Side-chain swaps in a nanobody against an SDR family oxidoreductase

Target, an SDR family NAD(P)-dependent oxidoreductase from Alphaproteobacteria (possibly one domain of it): MSLFDLTGKVALLTGASKGMGLAMATALADHGATVVISARKQEALDTAAAGINARGKGTAYAVSCNVGDKDQLQALVDKTHALAGPIDIVIGNAGGQSLLRENLKNRR

Starting nanobody (VHH): QVQLVESGGGLVQAGGSLRLSCGASGTTSSIVAAGWYRQASGKQRELVASINGLGRTNYADSVKGRFTISRDNAKNTVYLQMNSLKPEDTAVYYCKALVERGGRYDYYWGQGTQVTVSS

Predicted starting complex, target first:
Amino acid sequence: MSLFDLTGKVALLTGASKGMGLAMATALADHGATVVISARKQEALDTAAAGINARGKGTAYAVSCNVGDKDQLQALVDKTHALAGPIDIVIGNAGGQSLLRENLKNRR
Amino acid sequence: QVQLVESGGGLVQAGGSLRLSCGASGTTSSIVAAGWYRQASGKQRELVASINGLGRTNYADSVKGRFTISRDNAKNTVYLQMNSLKPEDTAVYYCKALVERGGRYDYYWGQGTQVTVSS
């Protein structure tokens, strides 16, 4: 993606501790994005974020969340804003995508 | 348990300056983002200044150009430099911070510090 420079862009990815979610988070960070990756288990997220950060091209934060829980989802959005600022990109990999979209509208 | 401690408040003449500090307790905790809020008597608590995890700052219109938020990661401390103080800046000032500890991010509030600006 030589035509994409994501420096200064903020992405929030749920379901991103492994598999396709992690691959997408890694690709975004490789193009300069700040990524906040989320899943239910903090240990897997910490490993994933460390791997992204070790590549030295973007920044990753690991913030656990149960996306089916409205309060936890609101906290995830709030922490993302505090860590990195307004969210430019949202990638959902779970049944909480509607709640995430609703929470983002309320932030803006 | 993490505690945020504000200091640097007090009584100052209009036109003067104060520097507020907000530090986090604990050997394994780090302030990663923060904001200063203030609450004047009879009013709602309002955001005054914030600094995010990337170091970007935002200010309320009423304090732009007079107040500067900064972070010293080595001291695990957030500052609010308040210059050209006005009586309407009189309030209790609160630090709110997102703190990283053991890979977890949680919000904490300080207890507040009084700033009084006399004319």

The modeled site centers on a target helix carrying Asp78, Lys79, Ala82, Leu83 and Ala84, and extends to Val63 on a strand and Gln42 on another helix. The nanobody meets it with all three binding loops, CDR1 to CDR3. Residues are numbered sequentially along each chain, without an antibody numbering scheme.

All structures and binding effects here are computed, and none has been checked by experiment. Each mutant is built on and compared with the template, the best nanobody so far.

Mutant 1. Leu98Thr + Gly103Asp changes CDR3, where Leu98 packs against the target's Lys79 and Leu83, and the Gly103 backbone hydrogen-bonds to the target's Gln42. Computed binding goes down sharply, and no reliable pose emerges. Threonine offers less nonpolar surface than leucine and aspartate restricts a flexible backbone, so either could be responsible.

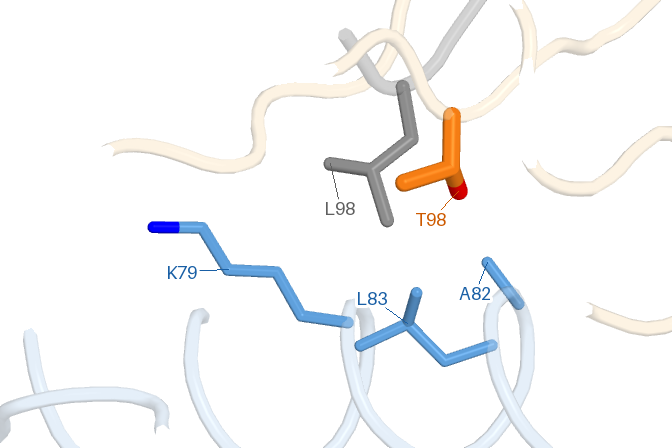
Leu98Thr beside target Lys79, Ala82 and Leu83, with the old side chain gray, the new one orange and target residues blue. Throughout, dashed lines are the polar contacts of just the one model drawn; the description keeps to bonds found in a majority of the models.

Mutant 2. Leu98Phe alone puts an aromatic ring in place of the leucine lying on target Lys79 and Leu83. It scores far below the template, with no dependable placement on the target. Both side chains are hydrophobic, so the trouble is probably the ring's size or shape.

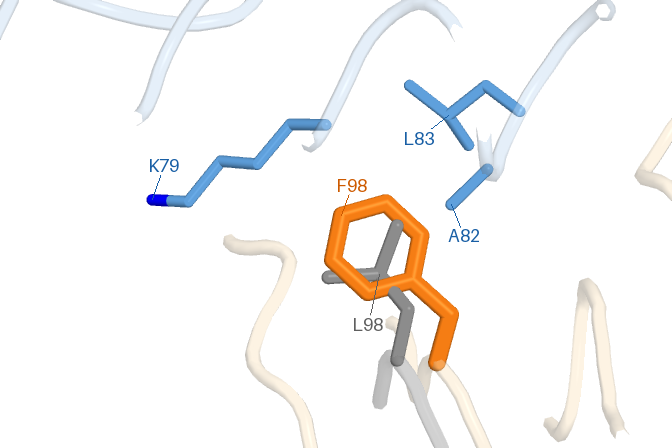
Leu98Phe with target Lys79, Ala82 and Leu83.

Mutant 3. Tyr105Trp + Tyr107Trp enlarges two CDR3 aromatics. Tyr105 rests on target Val63 and Leu83 and makes a backbone hydrogen bond to Lys79, while Tyr107 touches target Ala82 and hydrogen-bonds to the Asp78 backbone. The predicted effect is negative, and the pose becomes uncertain. One or both indole rings may be too large.

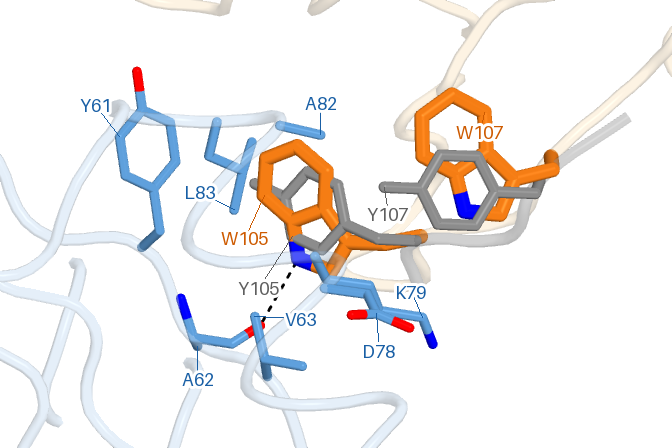
Tyr105Trp + Tyr107Trp near target Val63, Asp78, Lys79, Ala82 and Leu83.

Mutant 4. Gly53Asp + Leu54Phe alters CDR2. Gly53 makes backbone-to-backbone hydrogen bonds with target Ala82 and Leu83, and Leu54 makes one with Leu83 while leaning on Ala84. The pair is predicted to destabilize the complex, and its position cannot be modeled with confidence. Backbone bonding needs a close approach, which either added bulk could obstruct.

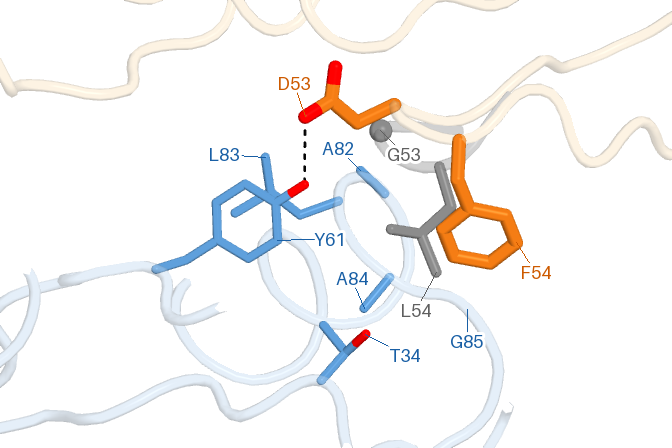
Gly53Asp + Leu54Phe near target Tyr61, Ala82, Leu83 and Ala84.

Mutant 5. Ser30Ile replaces a CDR1 serine that has no consistent contact with the target. Computed binding is essentially unchanged. Isoleucine finds no steady partner either, which probably explains why the swap matters so little. The starting nanobody remains the template.

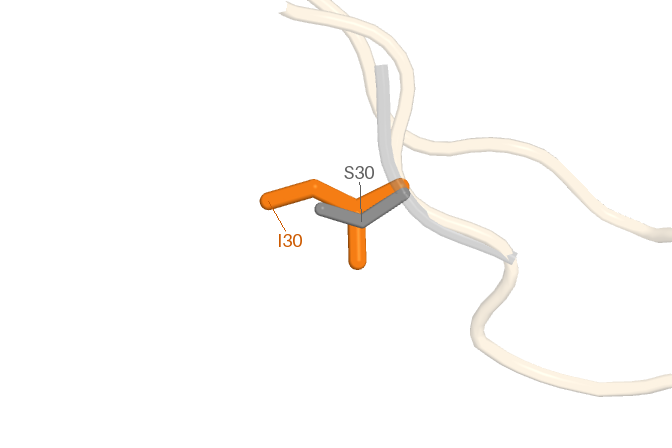
Ser30Ile, with no target residue close enough to be drawn.

Mutant 6. Tyr105Leu puts an aliphatic side chain where the CDR3 ring covers target Val63 and Leu83. The result is a predicted gain, and this mutant becomes the template. Leu105 keeps the backbone bond to target Lys79 and now packs against Tyr61 and Val63. Elsewhere in the loop, Glu100 reaches target Tyr61, Gly103 bonds to the backbone of target Ala62, and Arg104 forms a salt bridge with target Asp46, although Leu98 leaves target Leu83. The benefit may come from this resettling of CDR3 more than from leucine itself.

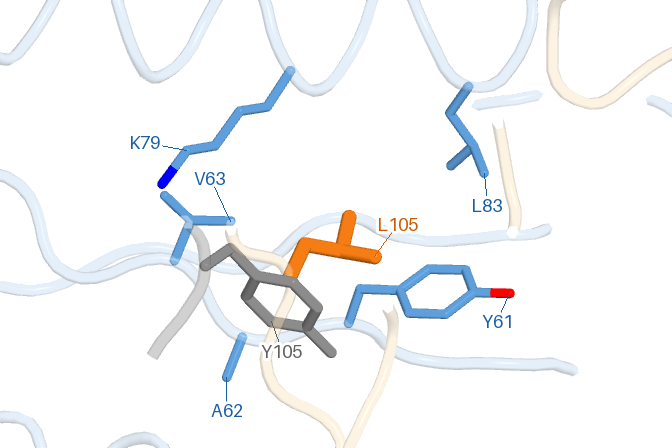
Tyr105Leu with target Tyr61, Val63, Lys79 and Leu83.

Mutant 7. Tyr107Phe removes the hydroxyl from a CDR3 ring that, in this template, rests only on target Lys79. Computed binding goes up, and the swap is carried forward. Phe107 lies across target Asp78, Lys79 and Ala82. Leu98 and Leu105 both pack on target Leu83, and Gly103 bonds to target Gln42 again. The contacts of Val32, Glu100 and Gly103 with target Leu83, Tyr61 and Ala62, respectively, disappear. With no hydroxyl to accommodate, the ring may sit better against the helix.

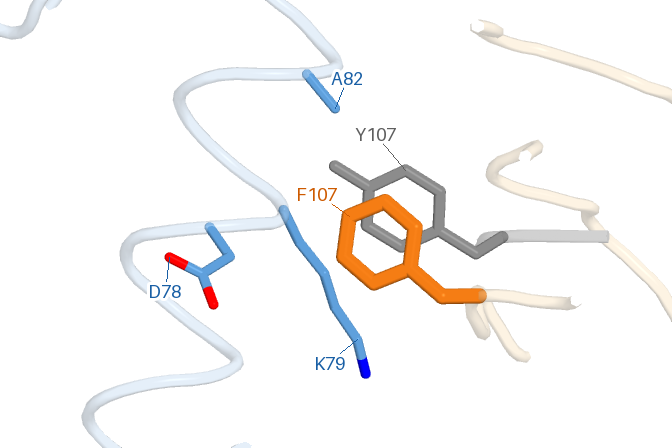
Tyr107Phe against target Asp78, Lys79 and Ala82.

Mutant 8. Ser30Ile + Leu105Tyr combines a swap at the noncontacting CDR1 serine with a reversal in CDR3, where Leu105 touches target Leu83 and makes a backbone bond to Lys79. This mutant scores above the template and replaces it. Tyr105 spans target Val63 and Leu83 with the backbone bond intact, and Leu98 adds contact with target Ala82. Ile30 still has no steady partner. Tyrosine may suit the loop better once Phe107 is present, but neither swap is tested alone in this background.

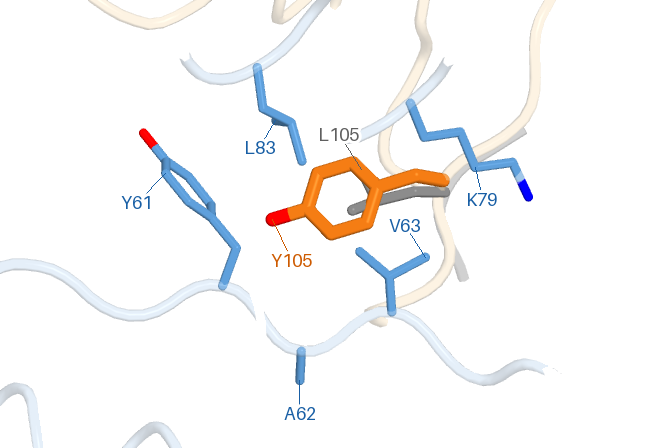
Leu105Tyr with target Tyr61, Val63, Lys79 and Leu83.

Mutant 9. Asp106Tyr replaces a CDR3 aspartate that forms a salt bridge with target Lys79. The predicted effect is neutral, so the template stays. Tyr106 makes no lasting contact, which suggests the bridge contributes little, as is common for charge pairs exposed to water.

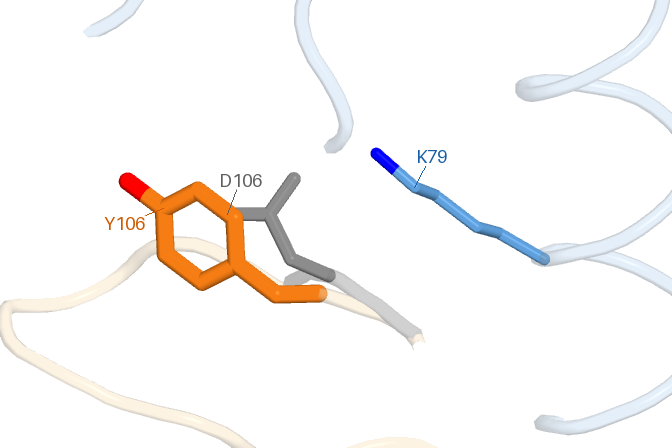
Asp106Tyr beside target Lys79.

Mutant 10. Asn52Trp enlarges a CDR2 residue that only grazes the target from His81 to Gly85. The outcome is a predicted loss, even though Trp52 packs against target His81, Gly85 and Pro86. These contacts do not explain the decline, though a large residue might disturb the backbone bonding of neighboring Gly53 and Leu54.

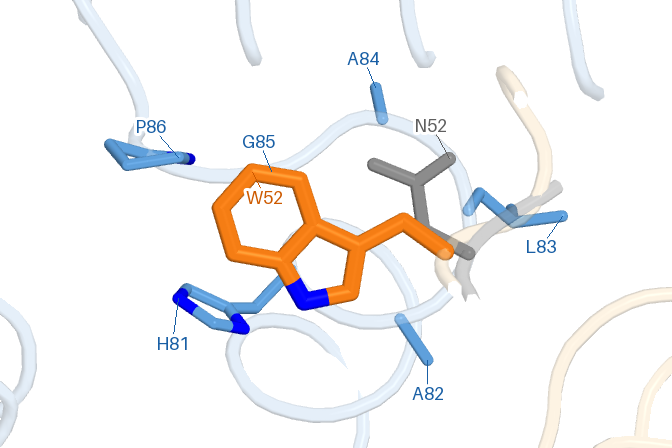
Asn52Trp near target His81, Gly85 and Pro86.

Mutant 11. Phe107Val shrinks the CDR3 side chain covering target Asp78, Lys79 and Ala82. Computed binding goes down steeply. Val107 has no stable contact, Arg104 comes off target Gln42, and the Asp106 salt bridge breaks. New contacts of Val32, Gly53 and Leu54 with target Leu83, Tyr61 and Thr34, respectively, do not compensate. Valine is probably too short to reach the helix.

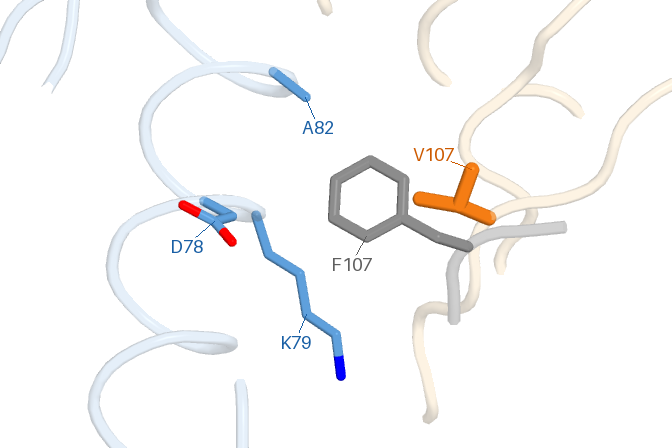
Phe107Val with target Asp78, Lys79 and Ala82.

Mutant 12. Leu98Phe + Arg104Leu changes the CDR3 leucine packed against target Lys79, Ala82 and Leu83, along with the arginine lying on target Gln42. The predicted effect is strongly negative, and no trustworthy pose is found. Leu98Phe alone does similar harm in mutant 2, so this says little about Arg104.

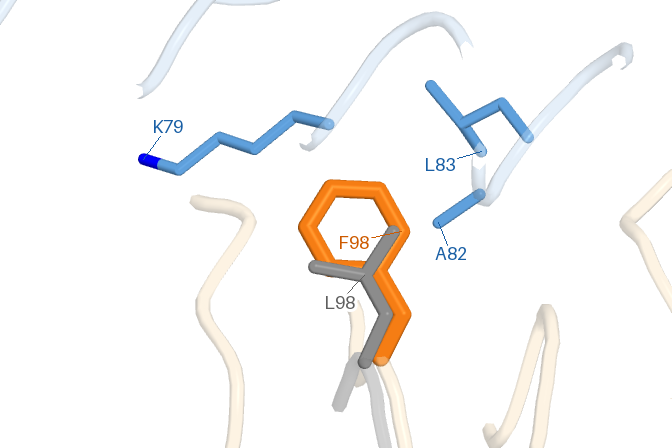
Leu98Phe next to target Lys79, Ala82 and Leu83.

Mutant 13. Tyr105Gln puts a polar amide in place of the CDR3 ring on target Val63 and Leu83. It scores below the template. Gln105 keeps the backbone bond to target Lys79 and hydrogen-bonds to the Ala62 backbone, and Arg104 gains a hydrogen bond to target Ser64. However, the packing on Val63 and Leu83 is gone, and Leu98 loses target Ala82. The new bonds apparently cannot replace the nonpolar cover that tyrosine or leucine provides.

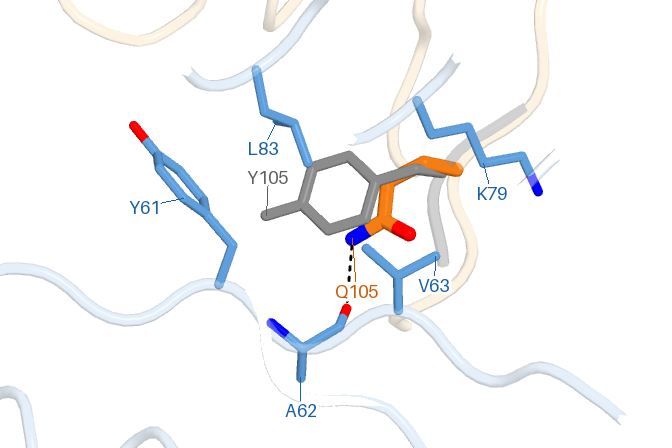
Tyr105Gln with target Ala62, Val63, Lys79 and Leu83.

Mutant 14. Ala33Val adds two methyl groups to a CDR1 residue touching target Ala82. A large predicted loss follows. Val33 contacts both Ala82 and Leu83 on the target, but the backbone bonds from Gly53 to Ala82 and from Leu54 to Leu83 vanish, as does the contact of Leu98 with Ala82. Gly53 picks up a bond to target Tyr61. Valine likely acts as a wedge, pushing CDR2 out of place at the end of the helix.

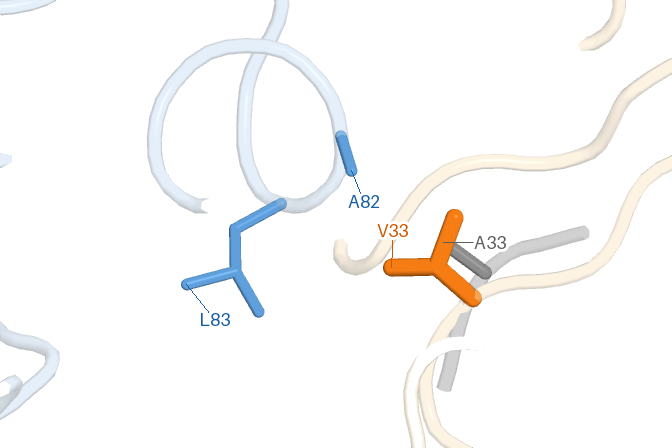
Ala33Val against target Ala82 and Leu83.

Mutant 15. Tyr105Asn + Phe107Leu removes the CDR3 rings that cover target Val63 and Leu83 on one side and Asp78, Lys79 and Ala82 on the other. The pair is predicted to destabilize the complex greatly, leaving no well-defined pose. Reduced packing is a plausible cause, in line with mutants 11 and 13, but the two effects cannot be separated.

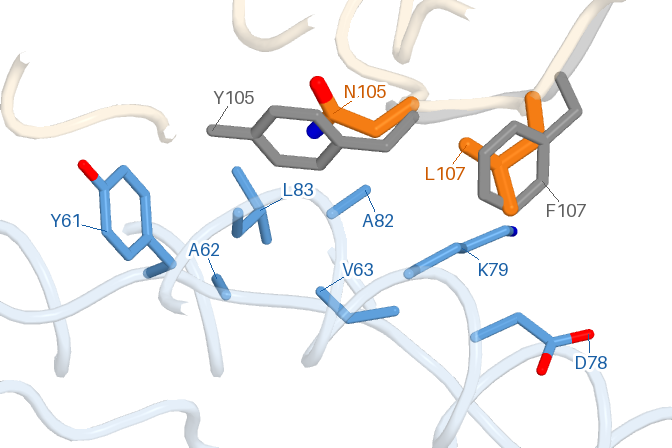
Tyr105Asn + Phe107Leu near target Val63, Asp78, Lys79, Ala82 and Leu83.

Mutant 16. Asn52Arg puts a long, charged side chain at the CDR2 position that brushes target His81 through Gly85. Computed binding goes down. Arg52 hydrogen-bonds to target His81 and packs against Ala82 and Gly85, while Leu54 loses target Ala84. As with tryptophan, extra bulk here may unsettle the rest of CDR2.

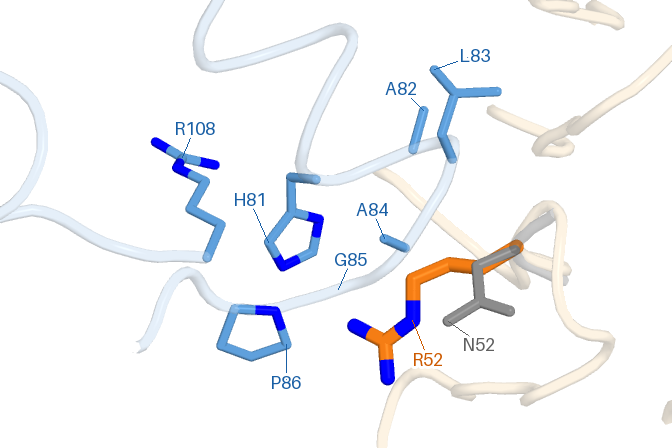
Asn52Arg near target His81, Ala82 and Gly85.

The best design overall is mutant 8, which differs from the start by Ser30Ile + Tyr107Phe. It scores far above the starting nanobody, though its predicted interface is only moderately certain.

Final nanobody: QVQLVESGGGLVQAGGSLRLSCGASGTTSIIVAAGWYRQASGKQRELVASINGLGRTNYADSVKGRFTISRDNAKNTVYLQMNSLKPEDTAVYYCKALVERGGRYDFYWGQGTQVTVSS

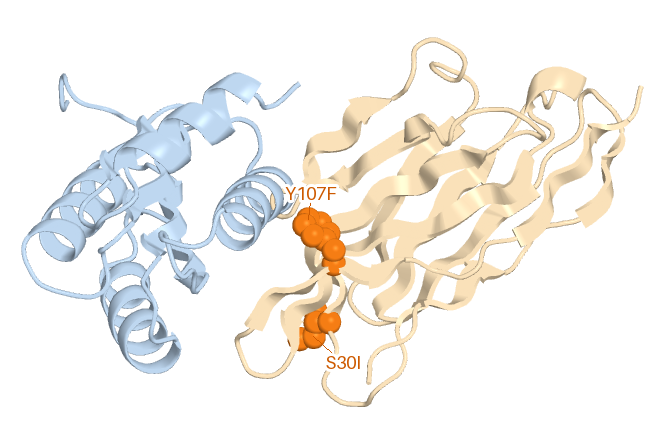
The whole final complex, with the target pale blue, the nanobody pale orange and the side chains that differ from the start as orange spheres.

For this target, the predictions favor closely fitted nonpolar packing around its Lys79, Ala82 and Leu83. In the nanobody's CDR3, that means leucine at 98, phenylalanine at 107, and a side chain at 105 that covers target Val63 and Leu83. Tyrosine fills that role in the best design, though leucine is preferred alongside Tyr107. The models also favor a small alanine at 33 and a compact asparagine at 52, which appear to let Gly53 and Leu54 bond to the backbone at the end of the helix. Gly103 and Arg104 reach target Gln42, but their individual importance is untested. Positions 30 and 106 tolerate the swaps tried.

The predictions argue against extra bulk at 33, 52 or 98, a polar amide at 105, and a short side chain at 107. New contacts alone are a poor guide, since several mutants add them and still lose computed binding.